The target was a 4'-phosphopantetheinyl transferase domain-containing protein from Actinomycetes.

Target sequence: MSAAVLMGVDIVEVERIVRAARRGGRVFDRRLTTAAERELGPGPAAFSVKESLIKAVGGRPAGFAWHDFEAAPRPPAGWGGSLLEEAAGELAASTGLPLTEGAAYAVRGASGRAALHRLRPEGDADVTVAGAARWGIGDGLFVSLAIVYVDGSV

Starting minibinder: MSKRPLPFNIWIILDEDGRAVSVEADENAEVTETEDYFIVRDAYYDEEGREREIILRLKRAKRR

All structures and changes in binding described here were predicted by a computer model, and none was measured.

## Round 1: L58F

The swap L58F, in the binder's fifth strand, ranked far better than the starting design. Leucine had only grazed the target's helical residues L83 and A87, whereas phenylalanine settled against L83 and reached M7 on a target strand. The larger ring probably filled a hydrophobic space between helix and strand, outweighing the loss of a hydrogen bond from the backbone of binder E53 to target S94. This variant became the reference, the best design so far, on which the next swaps were made and judged.

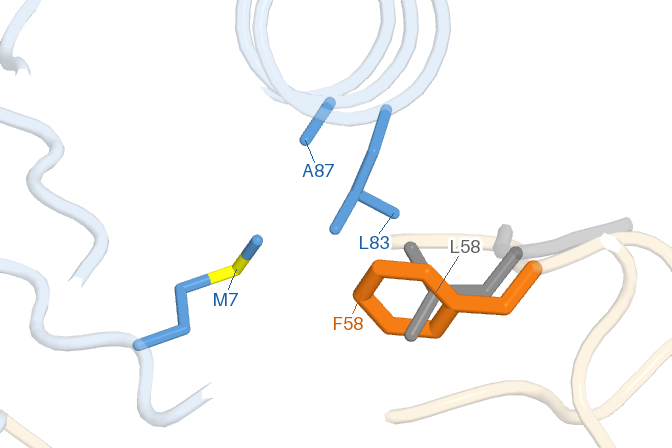
L58F beside target M7, L83 and A87, with the old side chain in gray, the new one in orange and target residues in blue. The close-ups each come from a single predicted structure, whose polar contacts are dashed; a bond that most other predictions lack is treated as absent in the text.

## Round 2: I12G and F58I

Together, I12G in the first strand and F58I ranked worse, and the reference stood. Binder I12 and F58 had both rested against target M7 and L83, and neither replacement kept that packing. The first strand also slid by two residues along its partner, so that binder positions 8, 10 and 12 made backbone hydrogen bonds with target I11, V9 and M7 instead of V9, M7 and V5. The lost side chains may have held that alignment, although the effects of the two swaps could not be separated.

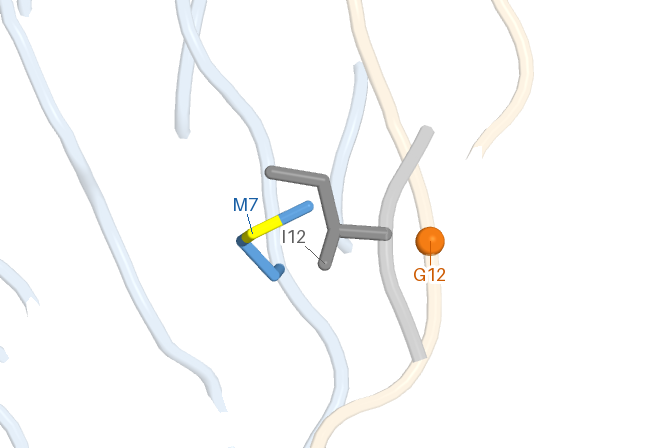
I12G near target M7, with the old binder laid onto the new pose.

## Round 3: F58W

F58W underperformed the reference in silico and was dropped. Tryptophan still met target M7 but no longer packed against L83. Binder I12 also lost its packing with target M7, and binder K59 its salt bridge to target E86. New contacts, including one between binder L14 and target L83, did not compensate. The bulkier ring seemed to fit this space less well than phenylalanine.

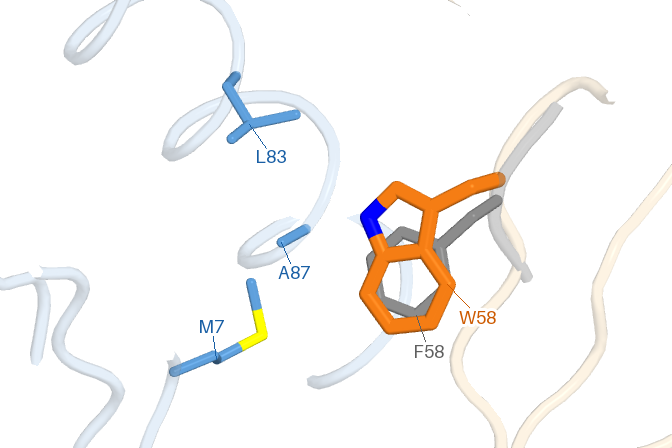
F58W with target M7, L83 and A87.

## Round 4: S2D

The loop swap S2D left the ranking about the same and was not kept. Serine had merely brushed target E13, and aspartate found no lasting partner, suggesting that this position contributed little to the interface.

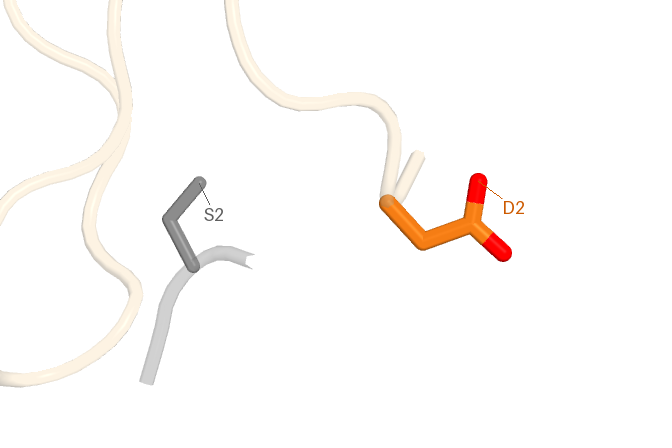
S2D, with the old binder laid onto the new pose and no target residue near enough to draw.

## Round 5: K59P

K59P, in the fifth strand, was expected neither to help nor to hurt. The lysine's salt bridge to target E86 gave way to a faint contact, while binder L14 gained packing against target W79. The ion pair may have been worth little, as is common where water competes for the charges. The reference kept its lysine.

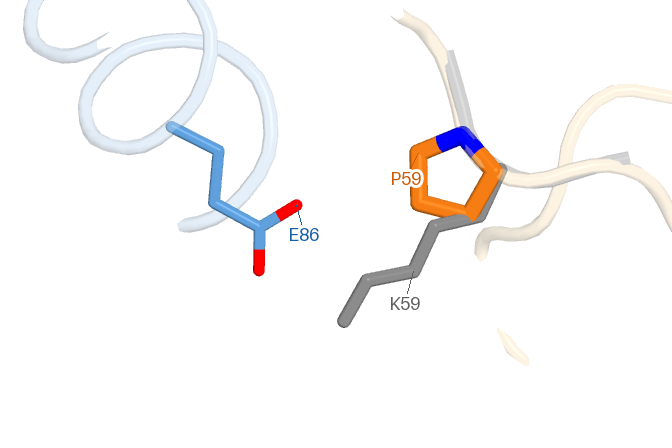
K59P next to target E86.

## Round 6: E47V

With E47V in a binder loop, the design outperformed the reference in silico. Glutamate had hovered at the edge of target D139, whereas valine lay against target G140 and L141. The gain plausibly came from adding nonpolar contact and removing a negative charge near an acidic residue. E47V was carried forward.

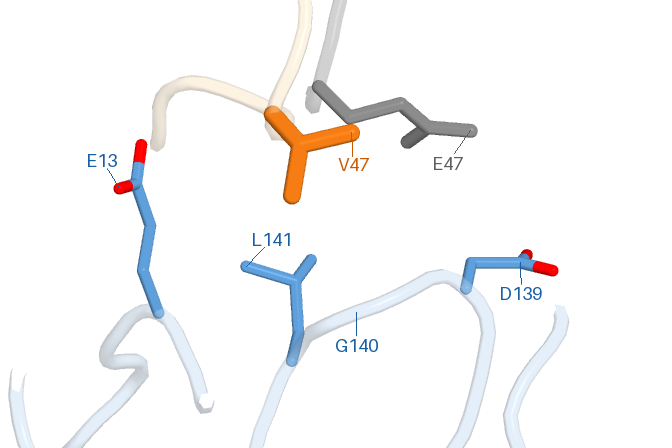
E47V among target E13, D139, G140 and L141.

## Round 7: I10L

I10L, in the first strand, ranked level with the reference and was set aside. Both isomers made backbone hydrogen bonds with target M7 and packed against it, so moving the side chain's branch point appeared to matter little.

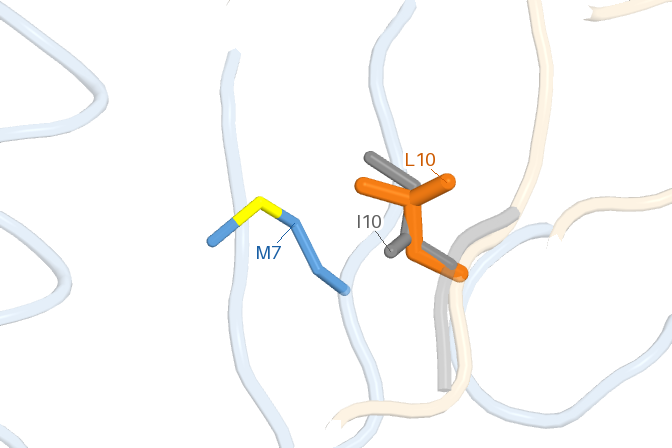
I10L beside target M7.

## Round 8: I10L and D42G

Combining I10L with D42G, in the fourth strand, was expected to enhance affinity, and both swaps entered the reference. Binder position 10 kept its contacts with target M7, and position 42 had no stable contact with the target before or after. Elsewhere, target K55 gained packing from binder N9 and a salt bridge from binder D26.

Because I10L alone had been neutral, the comparison pointed to D42G, acting either by itself or with the leucine. Glycine may have let the binder adjust its shape, but no direct contact at that position explained the result.

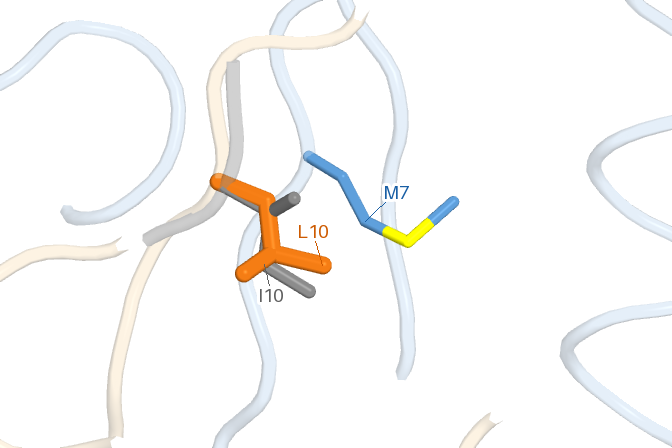
I10L, one of the paired swaps, beside target M7.

## Round 9: D15N

Predicted affinity was essentially unchanged by D15N, in the first strand. Aspartate had skimmed target M1, and asparagine skimmed M1 and S2, neither engaging firmly. The salt bridge from binder D26 to target K55 disappeared without evident cost, which argued against it as the main source of the previous gain. The swap was not retained.

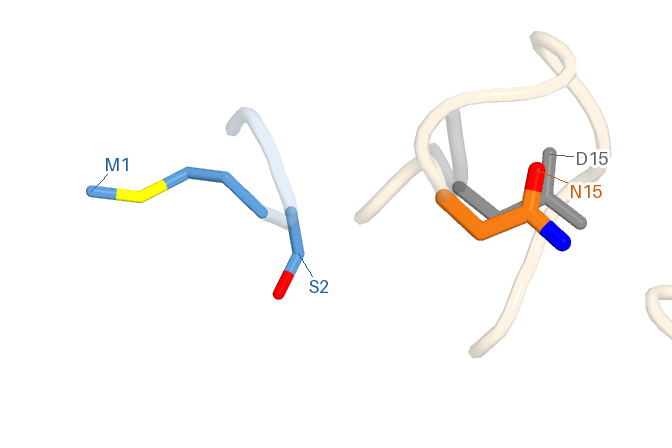
D15N near target M1 and S2.

## Round 10: L10V and K59R

The pair L10V and K59R ranked about even with the reference and did not replace it. The shorter valine preserved backbone pairing with target M7 but lost the side-chain packing. Arginine formed a salt bridge with target E86, which the lysine by then scarcely reached, and binder E16 gained a hydrogen bond to the backbone of target M1. Losses and gains may have cancelled, or each may have been small.

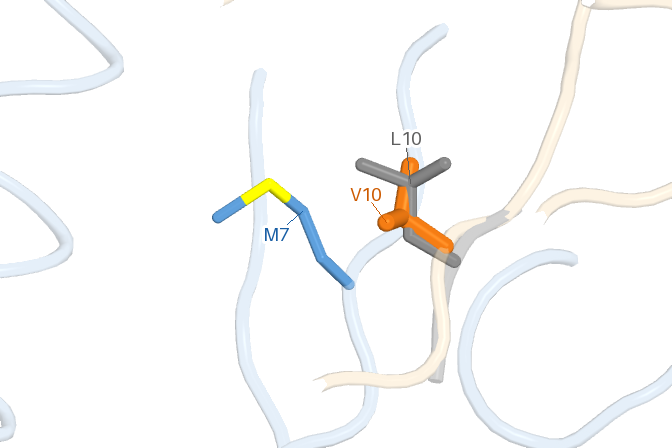
L10V beside target M7.

## Round 11: L56W

L56W, in the fifth strand, performed much like the reference in silico. Leucine had leaned on target E90 and L91. Tryptophan kept those contacts, extended to target M7, V9, A87 and L145, and hydrogen-bonded to the backbone of A87. Other contacts were rearranged, with binder P7 and D26 letting go of target K55 and binder E16 leaving target M1. The side chain's broader reach brought no net predicted benefit, and leucine stayed.

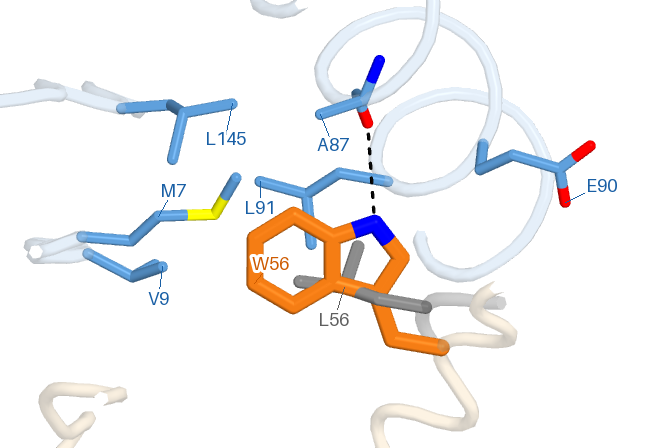
L56W among target M7, V9, A87, E90, L91 and L145.

## Round 12: E16D

No real change in affinity was expected from the loop swap E16D, which was left out. Aspartate stayed against target M1 and added a hydrogen bond to its backbone, while binder P7 and D26 lost their contacts with target K55. A bond to a chain end, often a mobile region, may have offered little.

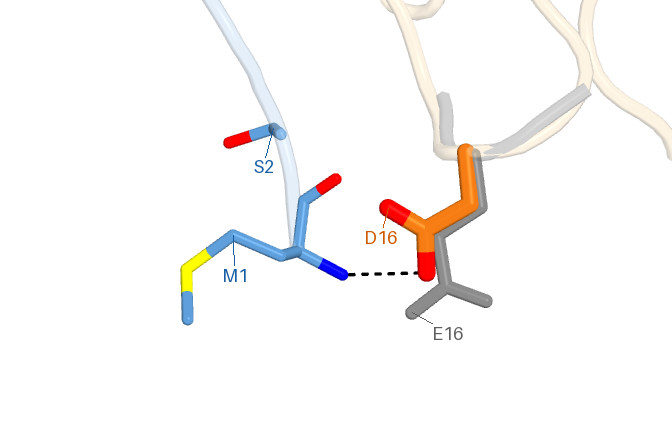
E16D with target M1 and S2.

## Round 13: R57N

R57N, in the fifth strand, ranked neither better nor worse. Arginine had lain along target E90 and formed a salt bridge with it, whereas asparagine bonded to E90 through its own backbone. Binder I54 also lost contact with target I11. As in round 5, an ion pair with this helix appeared dispensable, though the reference kept arginine.

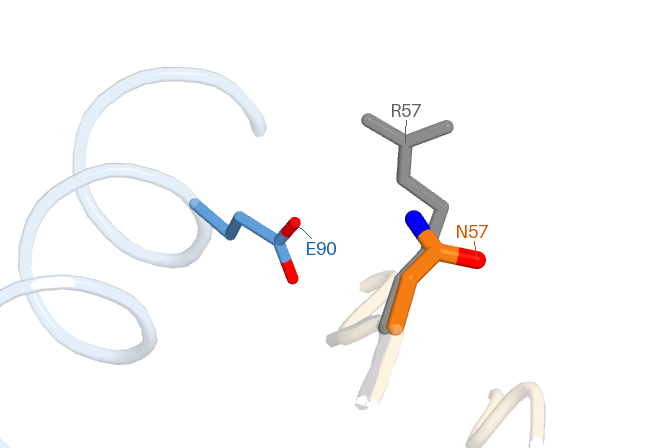
R57N next to target E90.

## Round 14: D17N

The loop swap D17N was neutral in silico and was not adopted. A glancing contact with target W79 vanished, as did the contacts of binder E16 with target M1 and binder D26 with target K55. These loop interactions seemed to carry little weight.

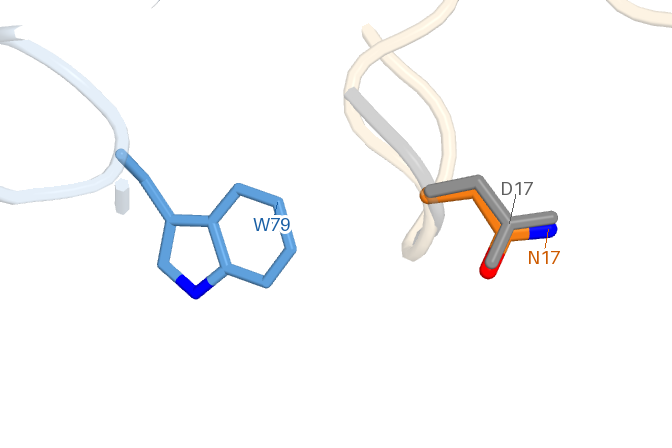
D17N near target W79.

## Round 15: I12G and N28E

I12G combined with the loop swap N28E ranked far worse than the reference and was discarded. Glycine lost the isoleucine's packing against target M7, and its backbone paired with M7 instead of target V5. Binder L10 moved on to target V9, displacing binder F8, while position 28 lost a slight contact with target K55.

This was the same slippage as in round 2. I12G was never tested alone, but its presence in both rounds suggested that the isoleucine helped keep the strands in register.

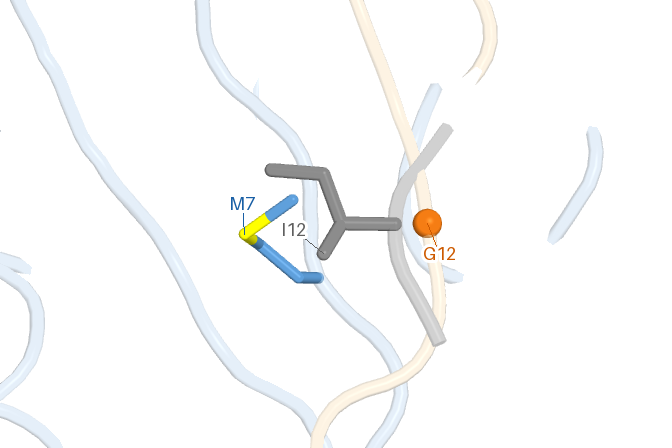
I12G beside target M7, with the old binder superimposed on the new pose.

## Round 16: V47I

V47I roughly matched the reference in silico, so valine remained. Isoleucine kept the contact with target G140 but traded target L141 for E13, and binder D26 and R57 loosened their hold on target K55 and E90, respectively. Either branched nonpolar residue appeared to suit this loop.

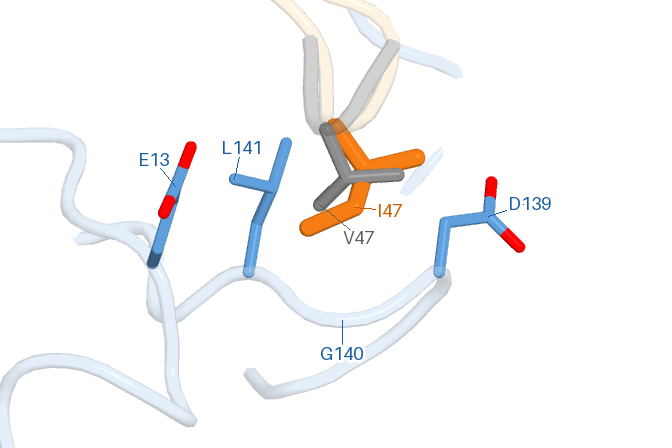
V47I among target E13, D139, G140 and L141.

## Round 17: L14I and L56G

Made together, L14I in the first strand and L56G were expected to leave affinity about the same, and neither was kept. Isoleucine reproduced the leucine's backbone pairing with target A3 and its packing against target V5. Glycine gave up the packing on target E90 and L91, and binder I54 lost target I11. The contacts did not explain why this cost so little, but together with round 11 the result suggested that position 56 tolerated very different sizes.

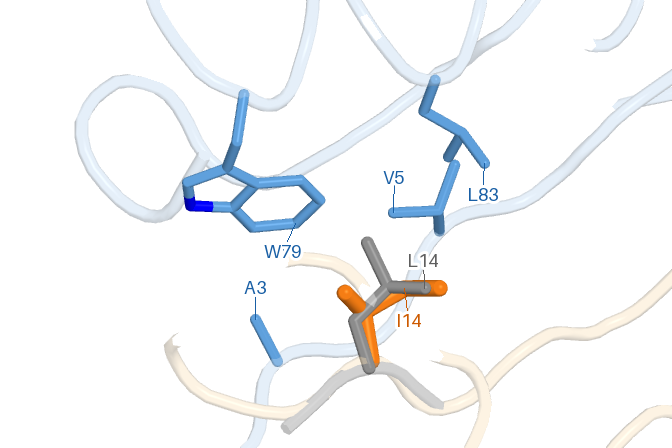
L14I with target A3, V5, W79 and L83.

## What the predictions favored

The best design was the reference established in round 8. It carried I10L, D42G, E47V and L58F, ranked far better than the start, and had a confidently predicted interface.

Final minibinder: MSKRPLPFNLWIILDEDGRAVSVEADENAEVTETEDYFIVRGAYYDVEGREREIILRFKRAKRR

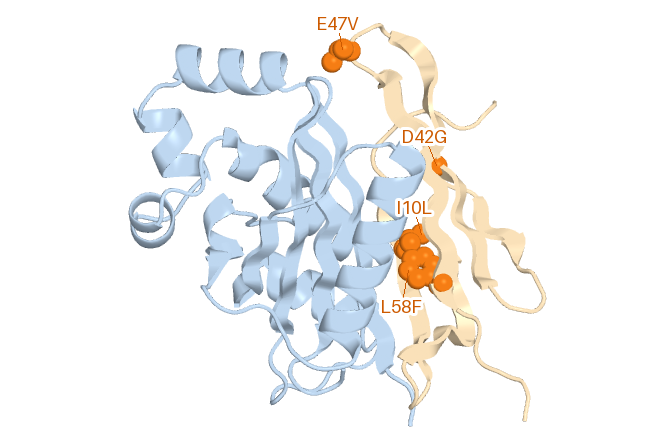
The final complex, with the target in pale blue, the binder in pale orange and side chains that differ from the start as orange spheres.

The predictions favored a binder that extended the target's sheet, pairing the backbones of binder positions 8, 10, 12 and 14 with target V9, M7, V5 and A3. Hydrophobic side chains accompanied that pairing, with isoleucine at 12 and either leucine or isoleucine at 10. The clearest preference was for phenylalanine at binder position 58, spanning target M7 and L83. A branched nonpolar residue at binder position 47 suited the patch around target G140, while binder Y44 rested against target I11, T95 and L141. Glycine at binder position 42 was favored alongside L10, for reasons that remained unclear.

The choices to avoid were leucine or tryptophan at binder position 58, glutamate at 47 and, judging from paired swaps, glycine at 12. Salt bridges to the target's helix, extra bonds to its N-terminus and added bulk at binder position 56 made little difference to predicted affinity.